An aspartate on a helix of the DUF771 domain-containing protein from Staphylococcaceae sits where several side chains of a nanobody converge. Around it, the site extends along a helical surface and onto a loop bearing aromatic and basic residues. All structures and outcomes here are computer predictions, not measurements.

Target sequence: MQKLTATIPIPENYVMITKVEYEELQKNTLLGKYLTLQGLVELTGKSKPWLDEKLLSHPRRMKDIESFTHFPQSRGDKWAFKEKEMRDYLDKNFLDILRG

Starting nanobody: EVQLVESGGGVVQPGRSLRLSCAASGFPISIWSMHWVRQAPGKGLEWIGNILALGVTNYNPSLKSLVTISRDDSTNTLYLQMNSLRAEDTAIYYCARPLASDDYSDDGLEDLYYWGKGTLVTVSS

Predicted structure:
Amino acid sequence: MQKLTATIPIPENYVMITKVEYEELQKNTLLGKYLTLQGLVELTGKSKPWLDEKLLSHPRRMKDIESFTHFPQSRGDKWAFKEKEMRDYLDKNFLDILRG
Amino acid sequence: EVQLVESGGGVVQPGRSLRLSCAASGFPISIWSMHWVRQAPGKGLEWIGNILALGVTNYNPSLKSLVTISRDDSTNTLYLQMNSLRAEDTAIYYCARPLASDDYSDDGLEDLYYWGKGTLVTVSS
Repeated sequence: MQKLTATIPIPENYVMITKVEYEELQKNTLLGKYLTLQGLVELTGKSKPWLDEKLLSHPRRMKDIESFTHFPQSRGDKWAFKEKEMRDYLDKNFLDILRG
Repeated sequence: EVQLVESGGGVVQPGRSLRLSCAASGFPISIWSMHWVRQAPGKGLEWIGNILALGVTNYNPSLKSLVTISRDDSTNTLYLQMNSLRAEDTAIYYCARPLASDDYSDDGLEDLYYWGKGTLVTVSS
């Protein structure tokens, strides 16, 4: 077997990272971010009535999400969802939610 | 599914008191604002008041001395207590819940999305 090798220097304004490290950086940029209710609409492509019935007031699913969801308590208070946790929940449960 | 069922209406004499109930299912009333609204014959909808998640109540100023809103979280039931009833209190009484939103008004009829079928109260002199 013949194999050519080369040394390629990393330019001063660049770093080399593994694919795993890149994926971890992308996950970390989502930490501490919150979705609004409109953000959840945009994320799911579902209407507010759909989200209300199937998720936000659904007896079981409301309990599933309460640890990472802020329900408005007073005037001017707004919905907030921890984005990473909500995305993870939806990825795992979306087919179940669609079934009703 | 979200459902609201009012009960406790009927014919009552002026000056008497009446308590209406609203049985909620498909969601816990403890974390949603719940509203009472009425419609007298030939008139528009009139907002009576609400109870918020933390138990704070707000009332239509013209009705504030006559009504009390409460709830029982263990039975998922909303109540409207009405006192010193008058003929003008004859109406269909509805309970209602807003759709999830970030932009509620405190007393806005326009925010209310889920409604019961109503219960008729007739105050007969």

Numbering is sequential along each chain, with no antibody scheme. The aspartate, target Asp52, forms a salt bridge with binder Arg97 and accepts a backbone hydrogen bond from binder Ala100. Both lie in CDR3, the third binding loop. Each round mutates the parent sequence, the best design so far, and is judged against it.

## Round 1: Position 28

Mutating proline 28 to phenylalanine in CDR1 makes the modelled interaction much stronger. Proline rests against target Met62, whereas the aromatic ring lies on target Pro59. Elsewhere, binder Ala53 meets target Phe71 and binder Asp102 reaches target Leu37, although contacts with target Ser57 and Lys78 are reduced. A larger nonpolar surface and a less constrained backbone may both contribute. Phe28 is carried forward.

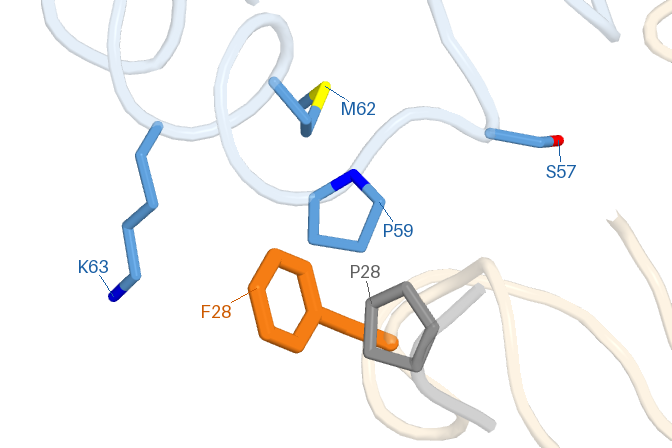
Proline 28 to phenylalanine, with the old side chain gray, the new one orange, and target Ser57, Pro59, Met62 and Lys63 blue. Each close-up shows one of several predicted models, with close polar atoms joined by dashes; the description keeps to bonds found in a majority of the models.

## Round 2: Position 99

Changing leucine 99 to arginine in CDR3 greatly weakens the modelled interaction, so leucine stays. It fits against target Lys48, Pro49 and Asp52. The variant cannot be placed reliably, but a longer, positive side chain beside a lysine is a plausible source of trouble.

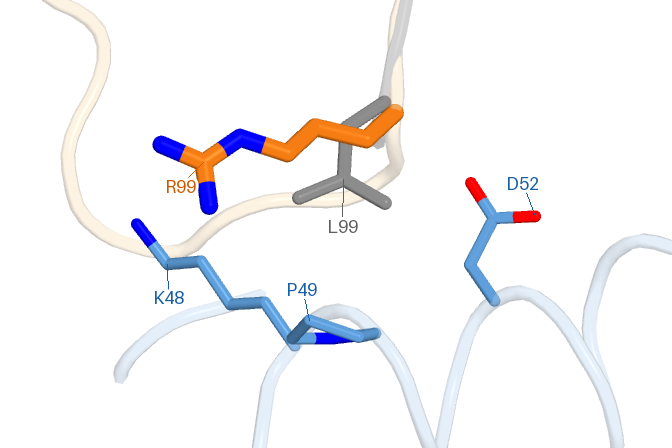
Leucine 99 to arginine, overlaid on the parent pose, with target Lys48, Pro49 and Asp52.

## Round 3: Position 102

With aspartate 102 to glutamine in CDR3, the modelled interaction becomes far weaker, and the mutation is dropped. The aspartate hydrogen-bonds to the target backbone at Leu37, Gln38 and Trp79. A short carboxylate suits backbone NH groups, and a longer, neutral amide probably cannot reproduce that fit, though no dependable structure of the variant emerges.

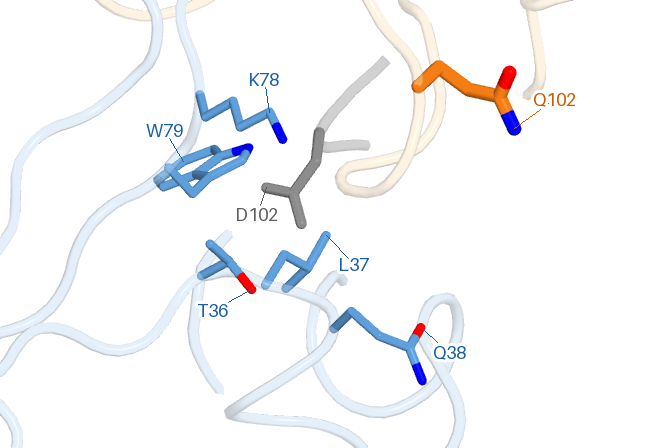
Aspartate 102 to glutamine, overlaid on the parent pose, with target Thr36, Leu37, Gln38, Lys78 and Trp79.

## Round 4: Positions 28 and 102

Combining phenylalanine 28 to tryptophan with aspartate 102 to valine sharply weakens the modelled interaction. Neither is kept, and the variant's placement is uncertain. Valine's side chain cannot hydrogen-bond to the target backbone, while tryptophan may fit poorly on target Pro59. Round 3 casts suspicion on valine, but the effects are not separated.

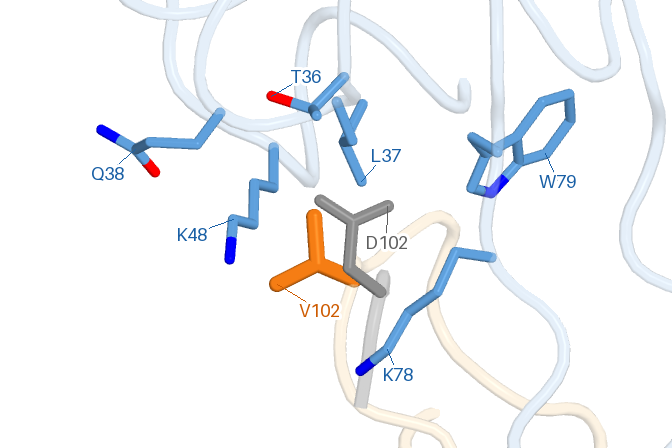
Aspartate 102 to valine, with target Thr36, Leu37, Gln38, Lys48, Lys78 and Trp79.

## Round 5: Position 100

Alanine 100 to tyrosine gives a much weaker modelled interaction and is discarded. The alanine is tucked against target Asp52 and Trp79, where a phenol ring probably has no room. This is inferred from the parent, since the variant has no trustworthy pose.

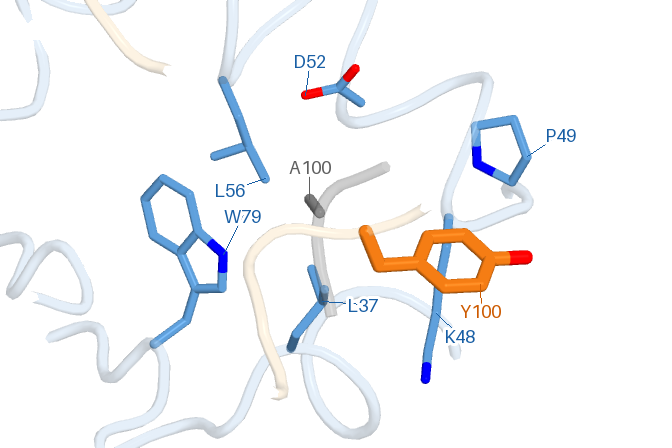
Alanine 100 to tyrosine, with target Leu37, Lys48, Pro49, Asp52, Leu56 and Trp79.

## Round 6: Position 106

Mutating aspartate 106 to arginine in CDR3 leaves the modelled interaction about the same, and the parent sequence stands. The salt bridge to target Arg75 disappears, as does the bond from binder Asp102 to target Trp79, while binder Tyr104 settles against target Pro72, Gln73 and Ser74. That packing may compensate, or the bridge may be worth little.

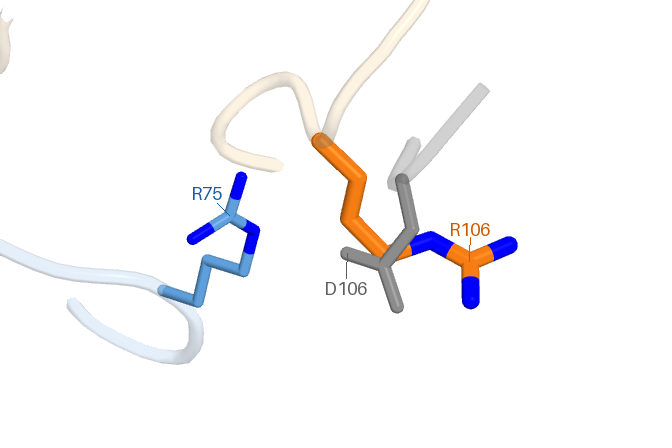
Aspartate 106 to arginine, with target Arg75.

## Round 7: Position 52

Leucine 52 to glutamate, in the binder's CDR2, strengthens the modelled interaction. Leucine only grazes target Gln73, Ser74 and Arg75, and glutamate merely brushes the first two, so the contacts do not explain the gain. A charged group may simply suit this polar loop better. Glu52 joins the parent sequence.

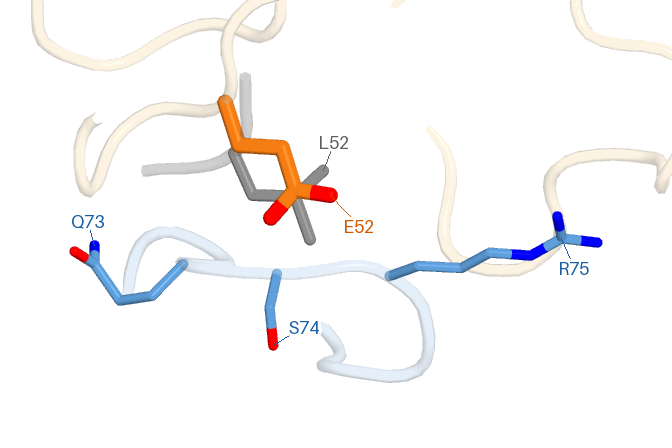
Leucine 52 to glutamate, with target Gln73, Ser74 and Arg75.

## Round 8: Position 100

After alanine 100 to threonine, the modelled interaction is far weaker, and alanine is retained. Threonine keeps the backbone bond to target Asp52, adds packing against target Leu37, Asp52 and Leu56, and hydrogen-bonds to target Trp79. More contacts need not mean a better fit: together with the tyrosine result, this suggests a space too tight for much beyond a methyl group.

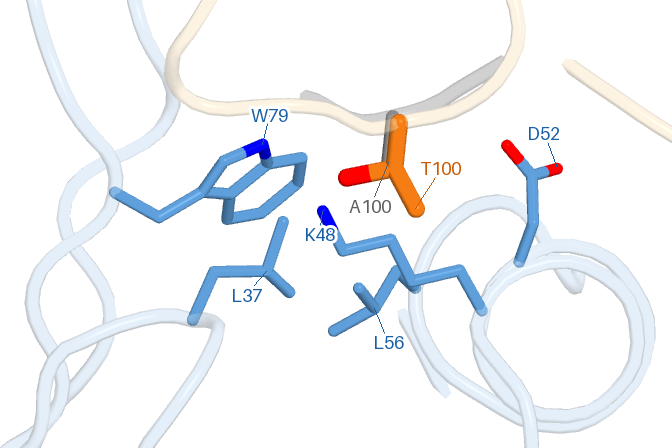
Alanine 100 to threonine, with target Leu37, Lys48, Asp52, Leu56 and Trp79.

## Round 9: Positions 31 and 54

Together, isoleucine 31 to arginine in CDR1 and leucine 54 to asparagine in CDR2 make the modelled interaction stronger. Arginine preserves the packing on target Met62 and Phe71 and adds a salt bridge to target Glu66. Asparagine still lies against target Gln73, now with a hydrogen bond between their backbones. Binder Arg97 loses its bond to target Ser57. Either mutation could account for the gain, and both are carried forward.

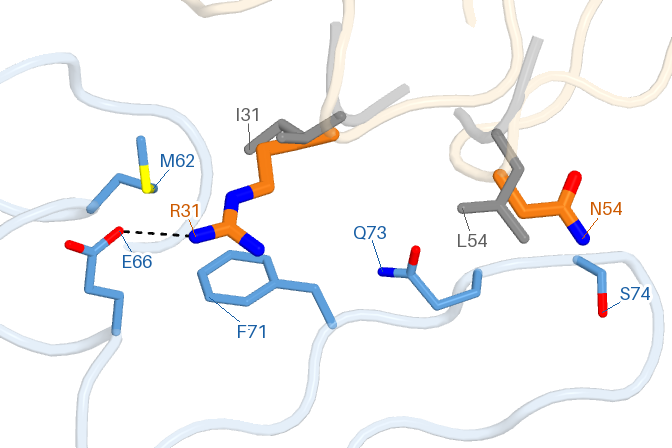
Isoleucine 31 to arginine and leucine 54 to asparagine, with target Met62, Glu66, Phe71, Gln73 and Ser74.

## Round 10: Position 53

Alanine 53 to serine in CDR2 has little effect on the modelled interaction and is not adopted. Both residues touch target Gln73, and the added hydroxyl finds no hydrogen-bond partner on the target.

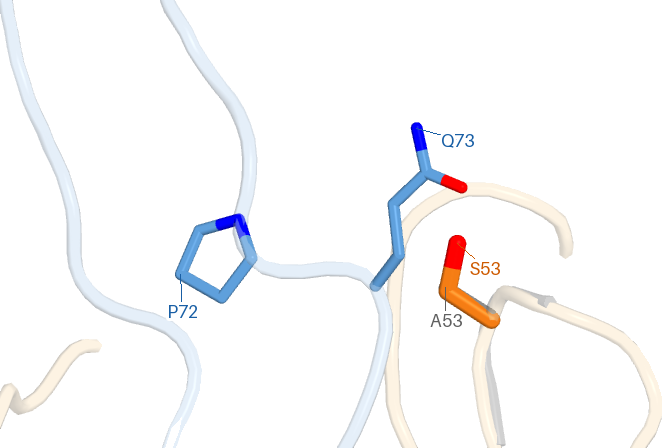
Alanine 53 to serine, with target Pro72 and Gln73.

## Round 11: Position 28

With phenylalanine 28 to tyrosine, the modelled interaction holds steady. Either ring covers target Pro59, Met62 and Lys63, suggesting that the shared aromatic surface is what counts. Phenylalanine remains.

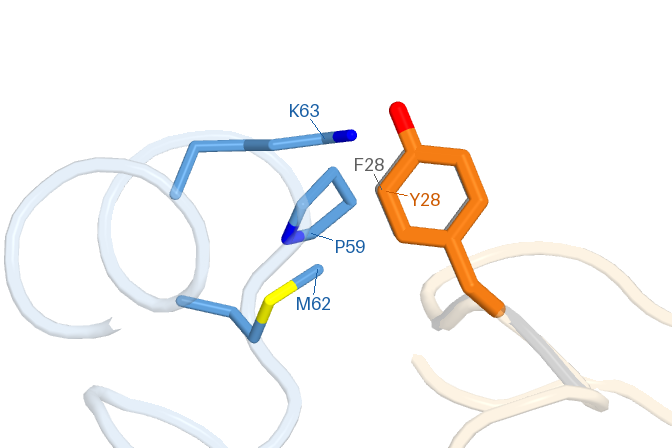
Phenylalanine 28 to tyrosine, with target Pro59, Met62 and Lys63.

## Round 12: Positions 27 and 114

Pairing phenylalanine 27 to valine in CDR1 with tyrosine 114 to asparagine in CDR3 scarcely alters the modelled interaction. Packing on target Ser57 fades at position 27, and position 114 loses its hydrogen bond and packing with target Asp52. Binder Trp32 gains contact with target Leu56, perhaps offsetting these losses. Neither mutation is kept.

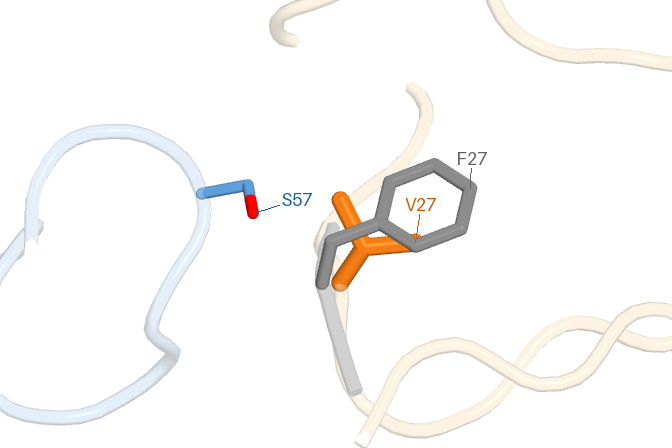
Phenylalanine 27 to valine, with target Ser57.

## Round 13: Position 31

Arginine 31 to lysine yields a comparable modelled interaction, so arginine stays. Lysine also has a hydrocarbon stem and a positive tip, and it reproduces both the packing on target Met62 and Phe71 and the bridge to Glu66.

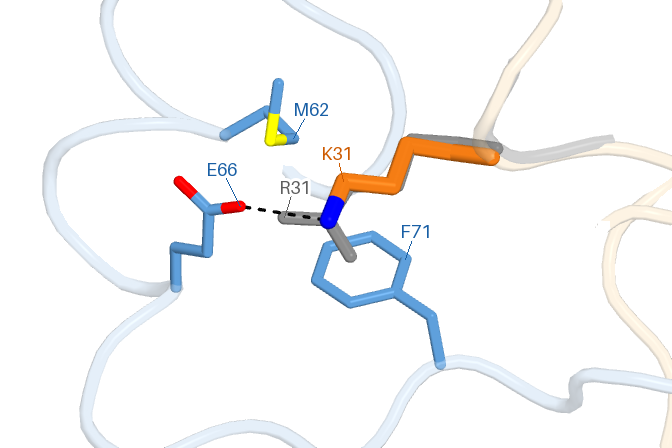
Arginine 31 to lysine, with target Met62, Glu66 and Phe71.

## Round 14: Position 26

Changing glycine 26 to alanine in CDR1 makes no appreciable difference to the modelled interaction. Both residues only skim target Ser57 and Pro59, so a methyl group seems to offer little at this edge. The parent sequence keeps glycine.

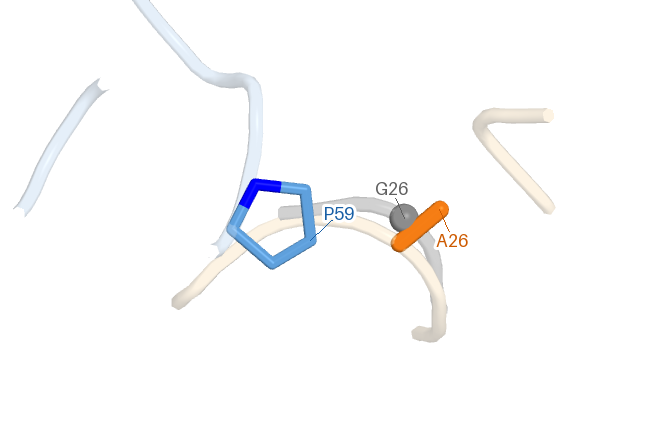
Glycine 26 to alanine, with target Pro59.

## Round 15: Position 104

Tyrosine 104 to proline in CDR3 leaves the modelled interaction essentially level and is set aside. A glancing contact with target Arg75 is lost, and binder Asp107 replaces Asp106 as that arginine's salt-bridge partner. This stretch appears able to rearrange at little cost.

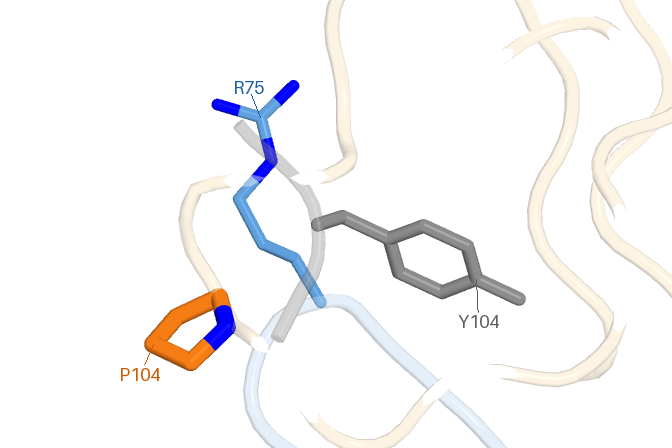
Tyrosine 104 to proline, with target Arg75.

## Round 16: Position 105

Following serine 105 to isoleucine in CDR3, the modelled interaction is much as before. The backbone hydrogen bond to target Arg75 vanishes with no lasting replacement, which implies that it contributes little. Serine is retained.

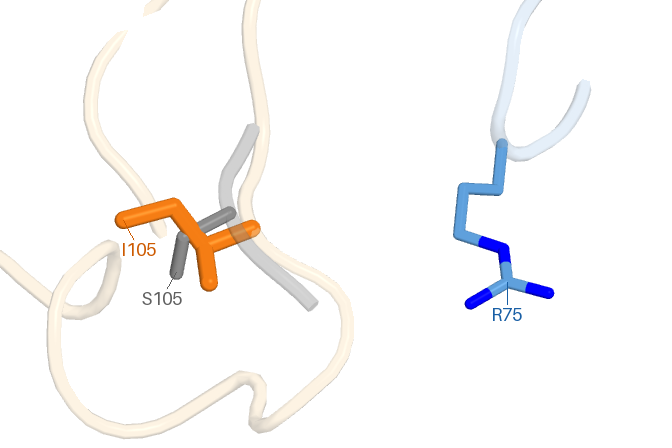
Serine 105 to isoleucine, with target Arg75.

## The resulting design

The best design is the one from round 9, predicted to interact far more strongly than the start. It carries proline 28 to phenylalanine, isoleucine 31 to arginine, leucine 52 to glutamate and leucine 54 to asparagine.

Final nanobody: EVQLVESGGGVVQPGRSLRLSCAASGFFISRWSMHWVRQAPGKGLEWIGNIEANGVTNYNPSLKSLVTISRDDSTNTLYLQMNSLRAEDTAIYYCARPLASDDYSDDGLEDLYYWGKGTLVTVSS

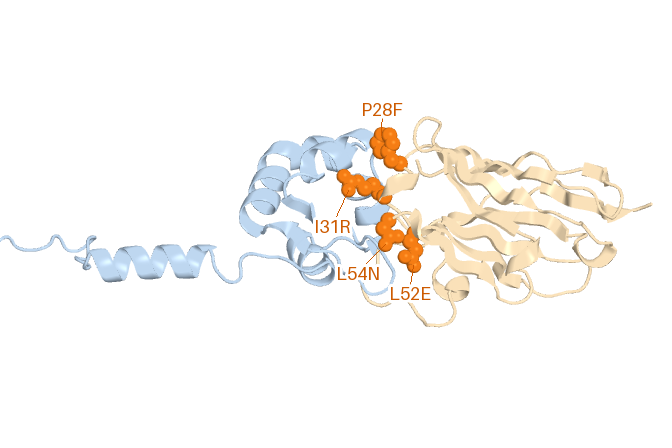
The whole final complex, with the target pale blue, the binder pale orange, and side chains that differ from the start as orange spheres.

The predictions favor a closely fitted CDR3 core: nonpolar leucine at 99 against target Lys48 and Pro49, small alanine at 100 beside target Asp52 and Trp79, and aspartate at 102 to engage the target backbone. Binder Arg97 and Trp32 also contact this region but are never varied.

In CDR1, they favor phenylalanine or tyrosine at 28 over target Pro59. In CDR2, glutamate is preferred to leucine at 52. A long, positive side chain at 31, reaching target Glu66, is favored in combination with asparagine at 54. Binder positions 104 to 106, near target Arg75, tolerate the substitutions tried. The changes predicted to be most harmful, and so the ones to avoid, are arginine at 99, extra bulk at 100 and loss of the carboxylate at 102.